Mutating an antibody Fv against a DUF3006 domain-containing protein

The target, a DUF3006 domain-containing protein: MSFIKAVFADGTIEILNLTHIKSIEIEEDSIDLIATDEDEYCYSDNLKSRFYITNFNEIKEKLLKLCDD

The starting antibody: VH: EVQLVESGGGLVQPGGSLRLSCAASGFTIDGYEMHWVRQAPGKGLEWVASILPSLGDTSYADSVKGRFTISADTSKNTAYLQMNSLRAEDTAVYYCARFEFHPYKISKDDNDYWGQGTLVTVSS VL: DIQMTQSPSSLSASVGDRVTITCRASQSIANALAWYQQKPGKAPKLLIYSAKYLQSGVPSRFSGSRSGTDFTLTISSLQPEDFATYYCQQRFLYSYTFGQGTKVEIK

Backbone model:
């Protein structure tokens, strides 16, 4: 079972179970995950974004590493 | 049924102050971003300010920073816009809105809710 | 500051026409773009959220798409009730910026 832990600017933590994610879109400054129930999760490293998370690069590297066999 | 009702609009002279209210029913505002959006006569929509009442986080358009203050009273389920140092260009219909259900995700079950608007006229 | 540039500013079309309205963001906003319809004297009505998803109750002739920072609203067959002004809004940055609007007039 694979999880990601997003840490927001106010210290709020969101844990996503990746077994419920049907698609992932990774861009330079954003990640967009679509869950099987159609909910959308967006993360960004842009400080002015409402989707800003403090650990963006950690999450991006973890997701890209899951694509390596 | 979700409703947002604005009040407090009216005629005010330049340099004056006015406080708008947005009374919410059908949901509790403390879990949602609440917004003010304005529309000058014959012009487009302009976002003005937002608040997340549970955290007290606020944001403002550059055109109103230092003059307008958004606030919330969760015990009255009401958001406010305090407008100071008013200018003629602040003349508009002011809408209260809730764009999104959750601050951290986008759900297909979320709905936008808008009030009917309240007119603010800044004129000598 | 992010700029949201809509084009055209106005258009005239006949019932049954395919109408296309574009909105360009001056920087990346991911998929966080909404389309609104506003009729005179009314509050805006949400049509499309997250660039491409149809809001509940909105006719299927409306659709949205994205290519990079360019976003498109399409009305596949214009109806008389589609006379309105249309706005894009970015919901990625805390400024929640609207485009300047596109007025659609029916001949």
């Amino acid at each position: 079972m694979s999880f990601i832990k997003a840490v927001f600017a106010d210290g709020t933590i969101e844990i996503l179970n990746l077994t419920h994610i049907k698609s992932i879109e990774i861009e330079e400054d954003s990640i967009d995950l679509i869950a099987t129930d159609e909910d959308e999760y967006c993360y960004s490293d842009n400080l002015k974004s409402r989707f800003y998370i403090t650990n963006f690069n950690e999450i991006k590297e973890k997701l890209l590493k899951l694509c390596d066999d | 049924e979700v409703q947002l009702v604005e009040s407090g609009g009216g005629l005010v002279q330049p340099g004056g102050s006015l406080r708008l209210s947005c009374a919410a029913s059908g949901f509790t505002i403390d879990g949602y971003e609440m917004h003010w959006v304005r529309q000058a006569p014959g012009k487009g929509l302009e976002w003005v300010a937002s608040i997340l009442p549970s955290l007290g986080d606020t944001s403002y358009a550059d055109s109103v920073k230092g003059r307008f203050t958004i606030s919330a009273d969760t015990s009255k389920n009401t958001a406010y816009l305090q407008m100071n140092s008013l200018r003629a260009e602040d003349t508009a219909v002011y809408y209260c809105a809730r764009f999104e259900f959750h601050p951290y995700k986008i759900s297909k079950d979320d709905n936008d809710y808008w009030g009917q608007g309240t007119l603010v006229t800044v004129s000598s | 500051d992010i700029q949201m540039t809509q084009s055209p500013s106005s258009l005239s079309a006949s019932v049954g026409d395919r109408v296309t309205i574009t909105c360009r963001a001056s920087q990346s906003i991911a998929n966080a773009l909404a389309w609104y319809q506003q009729k005179p004297g009314k509050a805006p009505k949400l049509l499309i959220y997250s660039a491409k998803y149809l809001q509940s109750g909105v006719p299927s002739r409306f659709s949205g798409s994205r290519s990079g920072t360019d976003f498109t609203l399409t009305i596949s067959s214009l109806q008389p009730e589609d006379f309105a002004t249309y706005y894009c809004q970015q919901r990625f940055l805390y400024s929640y910026t609207f485009g300047q609007g596109t007025k659609v007039e029916i001949k």

The site combined acidic strands, including target Glu38, Asp39 and Glu40, with a loop carrying Lys48, Ser49, Arg50 and Phe51. Heavy-chain CDR-H3 reached both, while light-chain CDR-L3 lay against the loop. Numbering runs sequentially along each chain, without an antibody scheme.

All structures and binding effects here came from a model's predictions, and none was measured. Each variant was built on and compared with the reference, the best design up to that point.

1. Heavy-chain Glu33 to Thr and Ile106 to Val made predicted binding much weaker. Position 33 had no stable target contact either way. Valine kept the backbone hydrogen bond with target Glu40 but lost isoleucine's packing against Glu40 and Phe51, so it may have been too short.

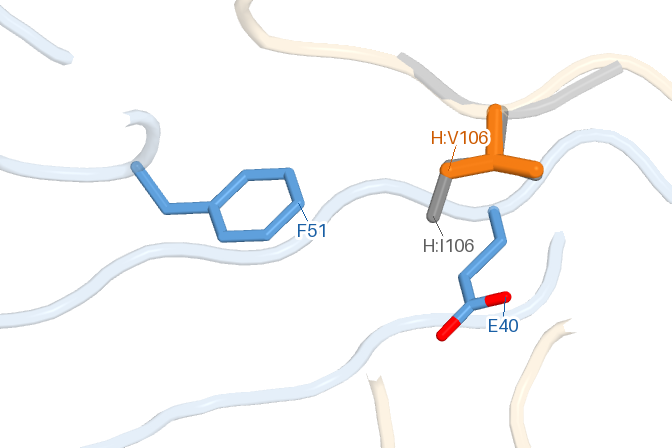
Heavy-chain Ile106 to Val near target Glu40 and Phe51, with the old side chain gray, the new one orange and target residues blue. Each close-up shows one of several predicted models, with close polar atoms joined by dashes; a bond that most other predictions lack is treated as absent in the text.

2. With light-chain Arg91 to Tyr, the antibody was far less likely to bind, by the model. Arginine had only grazed target Arg50 and Phe51; tyrosine packed on Phe51 and hydrogen-bonded to Glu40. However, contacts with target Asp29, Asp39 and Lys48 disappeared elsewhere, suggesting that the ring disturbed the wider fit.

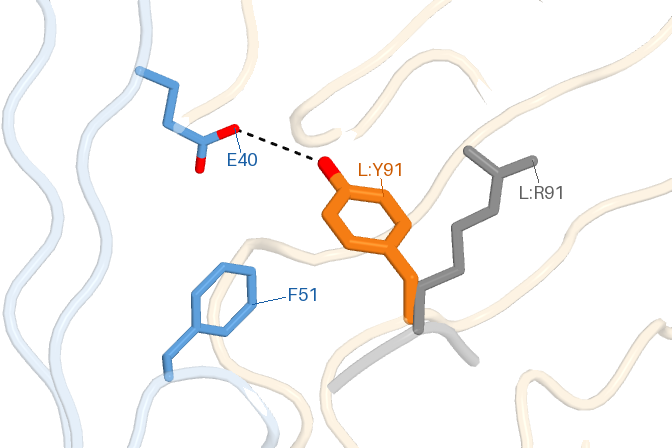
Light-chain Arg91 to Tyr near target Glu40 and Phe51.

3. Heavy-chain Tyr104 to Ser and Lys108 to Glu sharply weakened predicted binding. Tyrosine had packed on target Phe8 and Thr12 and hydrogen-bonded to Asp10, while lysine had rested against Glu38. The variant had no reliable pose. Repulsion near the acidic strand was plausible, but neither mutation was isolated.

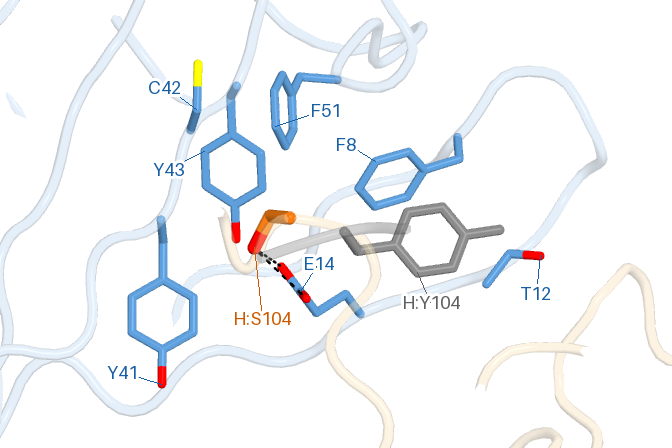
Heavy-chain Tyr104 to Ser near target Phe8, Thr12, Glu14 and Cys42.

4. Predicted binding was much weaker after heavy-chain Glu100 to Asp and Lys108 to His. Aspartate, one carbon shorter, lost the salt bridge with target Arg50, probably for lack of reach. Histidine exchanged packing on target Glu38 for packing on Asp37 and a hydrogen bond to Asp39.

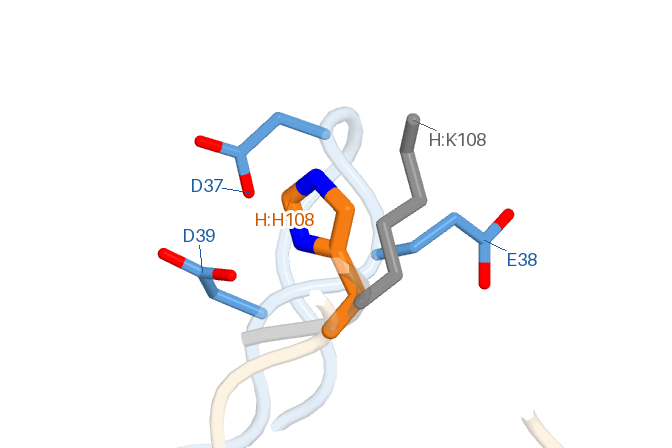
Heavy-chain Lys108 to His near target Asp37, Glu38 and Asp39.

5. Light-chain Ala30 to Gln and Tyr94 to Phe left the antibody much less likely to bind, by the model. Glutamine reached further than alanine, hydrogen-bonding to target Asp32 and the Tyr43 backbone. Phenylalanine still packed on target Arg50 but lost Ser49 and the backbone bond with Lys48, perhaps loosening the hold on that loop.

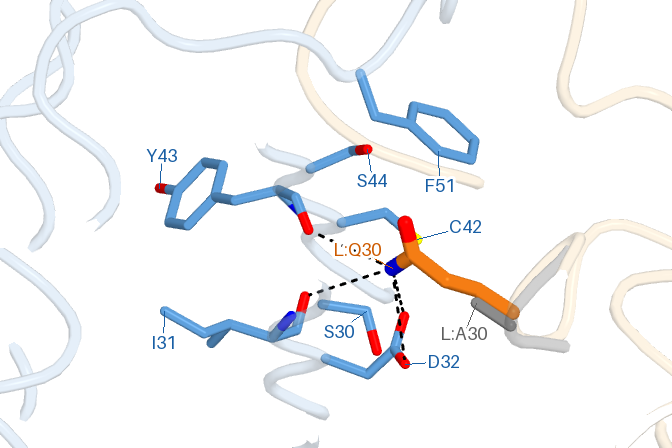
Light-chain Ala30 to Gln near target Ser30, Asp32 and Tyr43.

6. Light-chain Leu93 to Val left predicted binding about the same. The smaller side chain still packed on target Lys48 but no longer on Ser49, a contact that appeared dispensable.

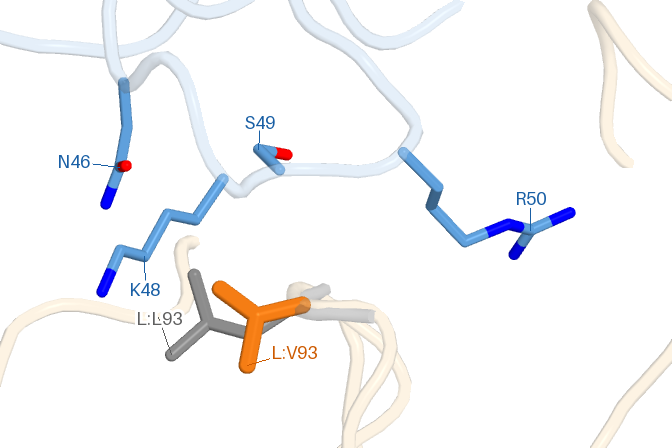
Light-chain Leu93 to Val near target Lys48 and Ser49.

7. Heavy-chain Tyr104 to Gln and Ile106 to Pro gave far weaker predicted binding. No trustworthy pose emerged to show what replaced their contacts with target Phe8, Thr12, Glu40 and Phe51. Proline lacks an amide hydrogen and restricts the backbone, so it may have disrupted pairing with Glu40.

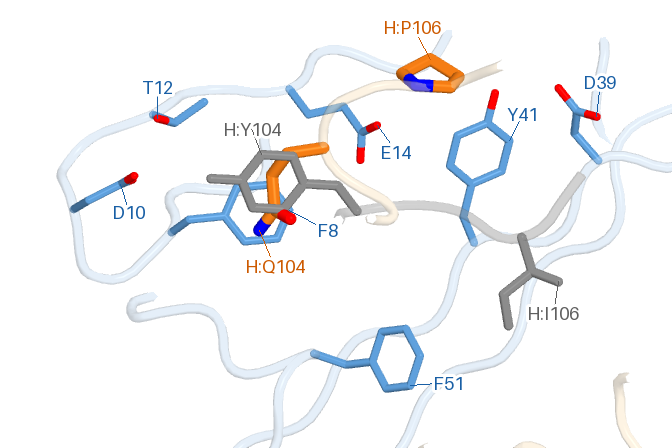
Heavy-chain Tyr104 to Gln and Ile106 to Pro, laid onto the earlier pose, near target Phe8, Thr12 and Phe51.

8. Heavy-chain Tyr104 to Asn with light-chain Tyr96 to Arg was less likely to bind, by the model. Asparagine kept target Phe8, gave up Asp10 and Thr12, and formed hydrogen bonds with Glu14 and the Cys42 backbone. Arginine packed on target Arg50 as tyrosine had, but brought two positive charges together, a likely cost.

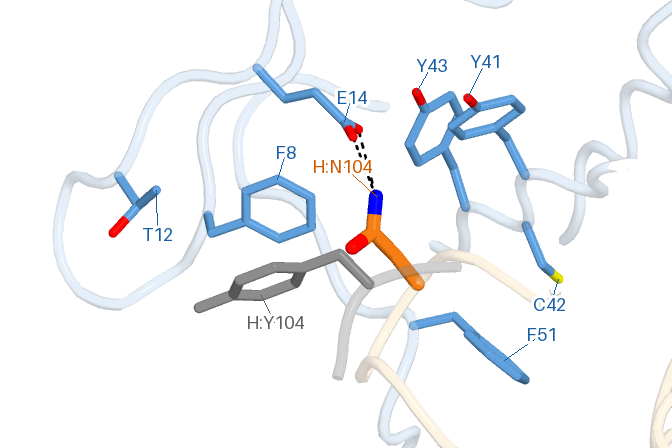
Heavy-chain Tyr104 to Asn near target Phe8, Glu14 and Cys42.

9. Heavy-chain Lys108 to Gln and light-chain Ala30 to Gln made little difference to predicted binding. Position 108 let go of target Glu38, while position 30 gained packing and hydrogen bonds around Ser30, Asp32 and Tyr43. The pose shifted, and heavy-chain Lys105 lost its salt bridge with target Asp39. Gains and losses may have cancelled.

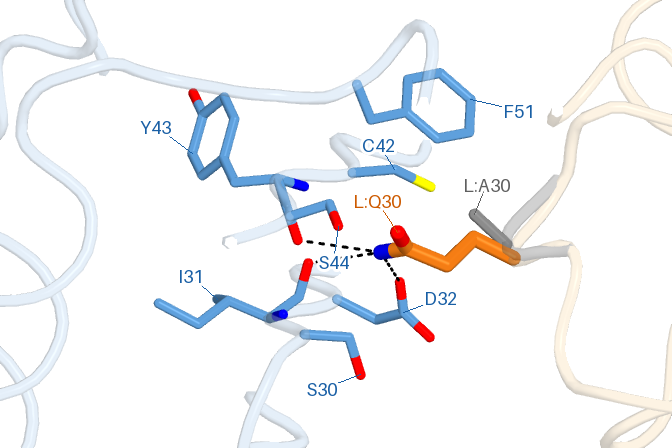
Light-chain Ala30 to Gln near target Ser30, Asp32 and Tyr43, with the old binder laid onto the new pose.

10. After heavy-chain Ser107 to Arg and light-chain Asn31 to Lys, predicted binding fell steeply. Hydrogen bonds became salt bridges, with target Asp39 at position 107 and with Glu25 and Asp32 at position 31. Yet backbone bonds with target Lys48 and Arg50 were lost. The charges matched, but the longer side chains may have displaced the antibody.

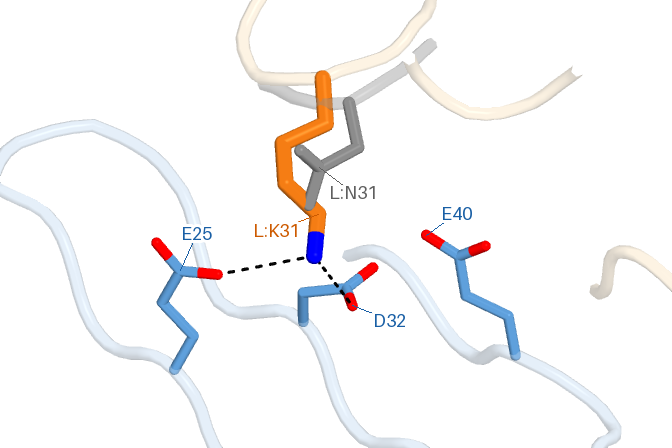
Light-chain Asn31 to Lys near target Glu25, Asp32 and Glu40.

11. Heavy-chain Glu100 to Asp and light-chain Leu93 to Ser weakened predicted binding. Aspartate again failed to bridge to target Arg50, and serine only brushed Lys48 and Ser49, where leucine had packed. Light-chain Tyr94 also lost its backbone bond with Lys48. Either shortening could have been responsible.

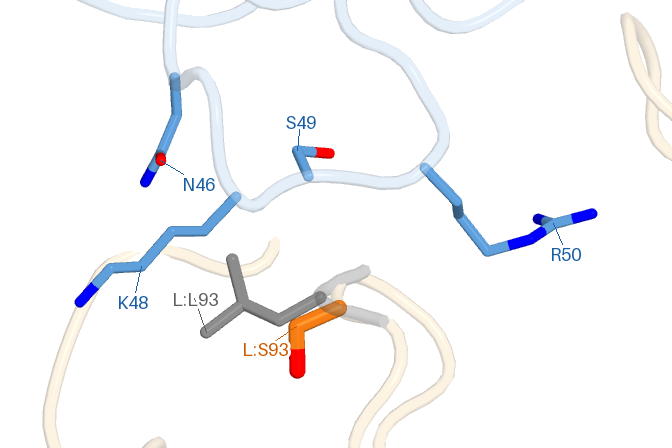
Light-chain Leu93 to Ser near target Lys48 and Ser49.

12. Light-chain Tyr53 to Arg strengthened predicted binding, and this variant became the reference. Tyrosine had scarcely reached target Ile34 and Glu40. Arginine formed salt bridges with Glu38 and Glu40 and hydrogen-bonded to the Glu38 backbone. Its long, positive side chain apparently reached the acidic patch without sacrificing other contacts.

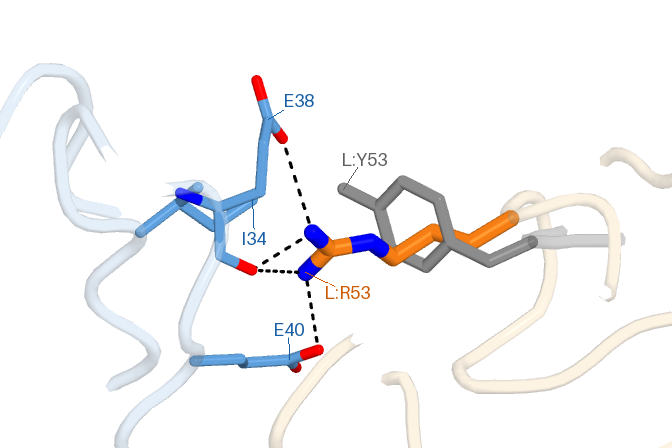
Light-chain Tyr53 to Arg near target Ile34, Glu38 and Glu40.

13. With heavy-chain Pro103 to Arg and Tyr104 to Ser, the antibody was more likely to bind, by the model, and both were carried forward. Proline had hardly touched the target; arginine packed on Phe8, formed a salt bridge with Asp10 and made a backbone hydrogen bond to Arg50. Serine lost target Thr12 but kept Phe8, packed on Tyr43 and bonded with Glu14 and the Cys42 backbone. Its different fate in variant 3 suggested that the accompanying mutations mattered.

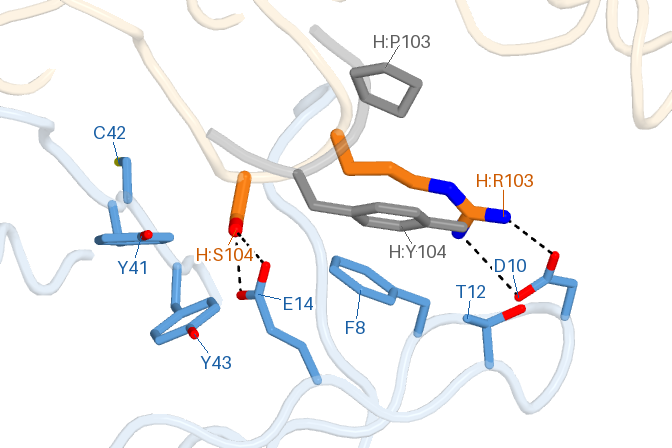
Heavy-chain Pro103 to Arg and Tyr104 to Ser near target Phe8, Asp10, Glu14 and Cys42.

14. Predicted binding was essentially unchanged by heavy-chain Leu55 to Tyr and Phe101 to Asp, so neither was kept. Position 55 lost only a marginal contact with target Asp10. Position 101 traded packing on target Arg50 and Phe51 for a backbone hydrogen bond to Arg50, possibly an even exchange.

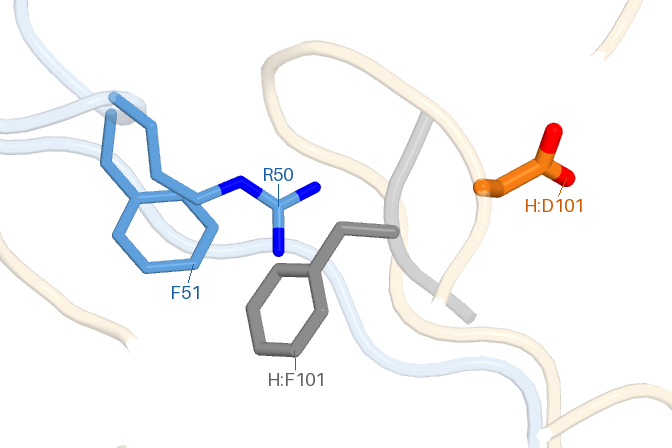
Heavy-chain Phe101 to Asp near target Arg50 and Phe51.

15. Heavy-chain Arg103 to Trp and Ile106 to His made binding far less likely, by the model. Tryptophan packed on target Phe8 and Thr12 but could not form the Asp10 salt bridge. Histidine, like valine earlier, kept the backbone bond with target Glu40 while losing the packing on Glu40 and Phe51.

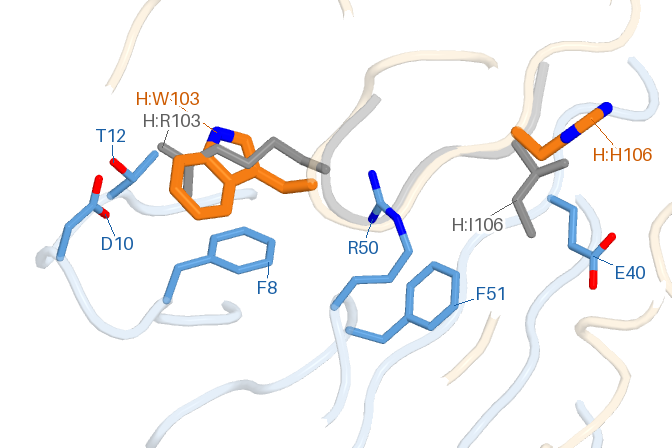
Heavy-chain Arg103 to Trp and Ile106 to His near target Phe8, Asp10, Glu40 and Phe51.

16. Heavy-chain Arg103 to Trp alone gave weaker predicted binding. Packing on target Phe8, Asp10 and Thr12 apparently could not make up for the lost Asp10 salt bridge and two lost bonds to Arg50 elsewhere. The drop was smaller than in variant 15, implying an additional cost from heavy-chain His106.

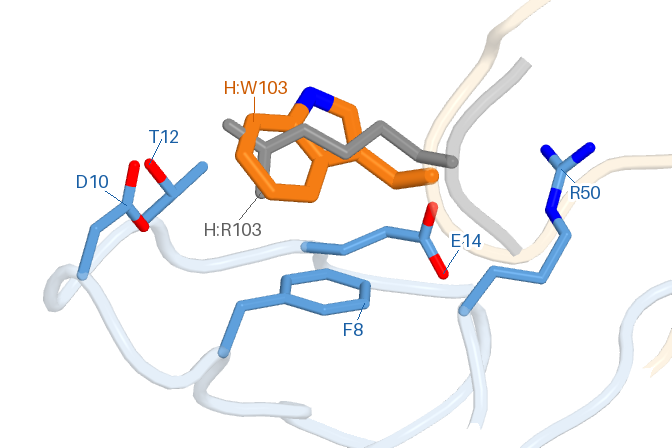
Heavy-chain Arg103 to Trp near target Phe8, Asp10 and Thr12.

17. Heavy-chain Asp110 to Tyr and light-chain Tyr94 to Leu produced stronger predicted binding, and both were kept. Position 110 had no stable target contact before or after. Leucine stopped packing on target Lys48 and Ser49 but retained Arg50 and, unlike phenylalanine earlier, the Lys48 backbone bond. Heavy-chain Ile106 and Ser107 gained contacts along target Asp39, Glu40 and Cys42, while others were lost. The contacts did not clearly explain the gain.

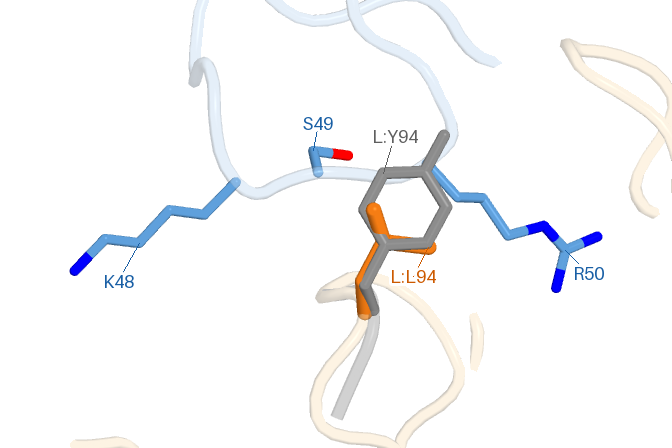
Light-chain Tyr94 to Leu near target Lys48, Ser49 and Arg50.

Variant 17 was the best overall, with a confidently modelled interface and much stronger predicted binding than the start. It carried heavy-chain Arg103, Ser104 and Tyr110, and light-chain Arg53 and Leu94.

Its sequence: VH: EVQLVESGGGLVQPGGSLRLSCAASGFTIDGYEMHWVRQAPGKGLEWVASILPSLGDTSYADSVKGRFTISADTSKNTAYLQMNSLRAEDTAVYYCARFEFHRSKISKDYNDYWGQGTLVTVSS VL: DIQMTQSPSSLSASVGDRVTITCRASQSIANALAWYQQKPGKAPKLLIYSAKRLQSGVPSRFSGSRSGTDFTLTISSLQPEDFATYYCQQRFLLSYTFGQGTKVEIK

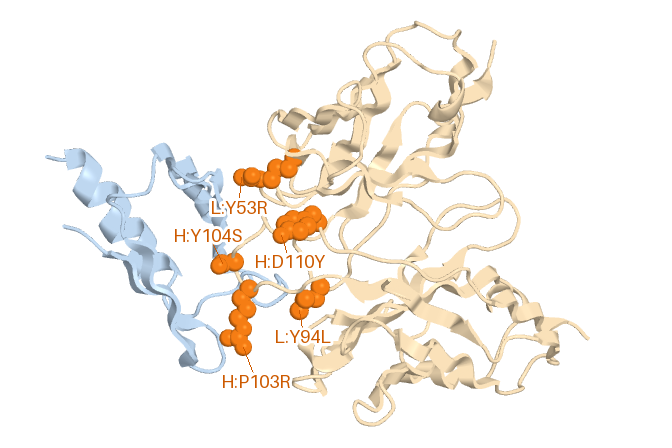
The final complex, with the target pale blue, the binder pale orange and side chains that differ from the start as orange spheres.

Against this target, the predictions favored positive charges that reached acidic residues without upsetting the fit: light-chain Arg53 at Glu40, heavy-chain Arg103 at Asp10 and heavy-chain Lys105 at Asp39. They favored backbone pairing with target Glu40 and Cys42, with a small polar residue at heavy-chain 104 alongside Arg103, and isoleucine at 106 packing on Phe51. On the target's Lys48 to Phe51 loop, they favored hydrophobic side chains at light-chain 92 to 94, with the backbone bonds to Lys48 and Arg50 intact.

The predictions disfavored tyrosine at light-chain 91 and tryptophan at heavy-chain 103. With less certainty, since these came in pairs, they argued against replacing heavy-chain Ile106, shortening heavy-chain Glu100, placing arginine at light-chain 96 beside target Arg50, or adding long cations at heavy-chain 107 and light-chain 31. New contacts appeared to help most when the backbone pairing around them survived.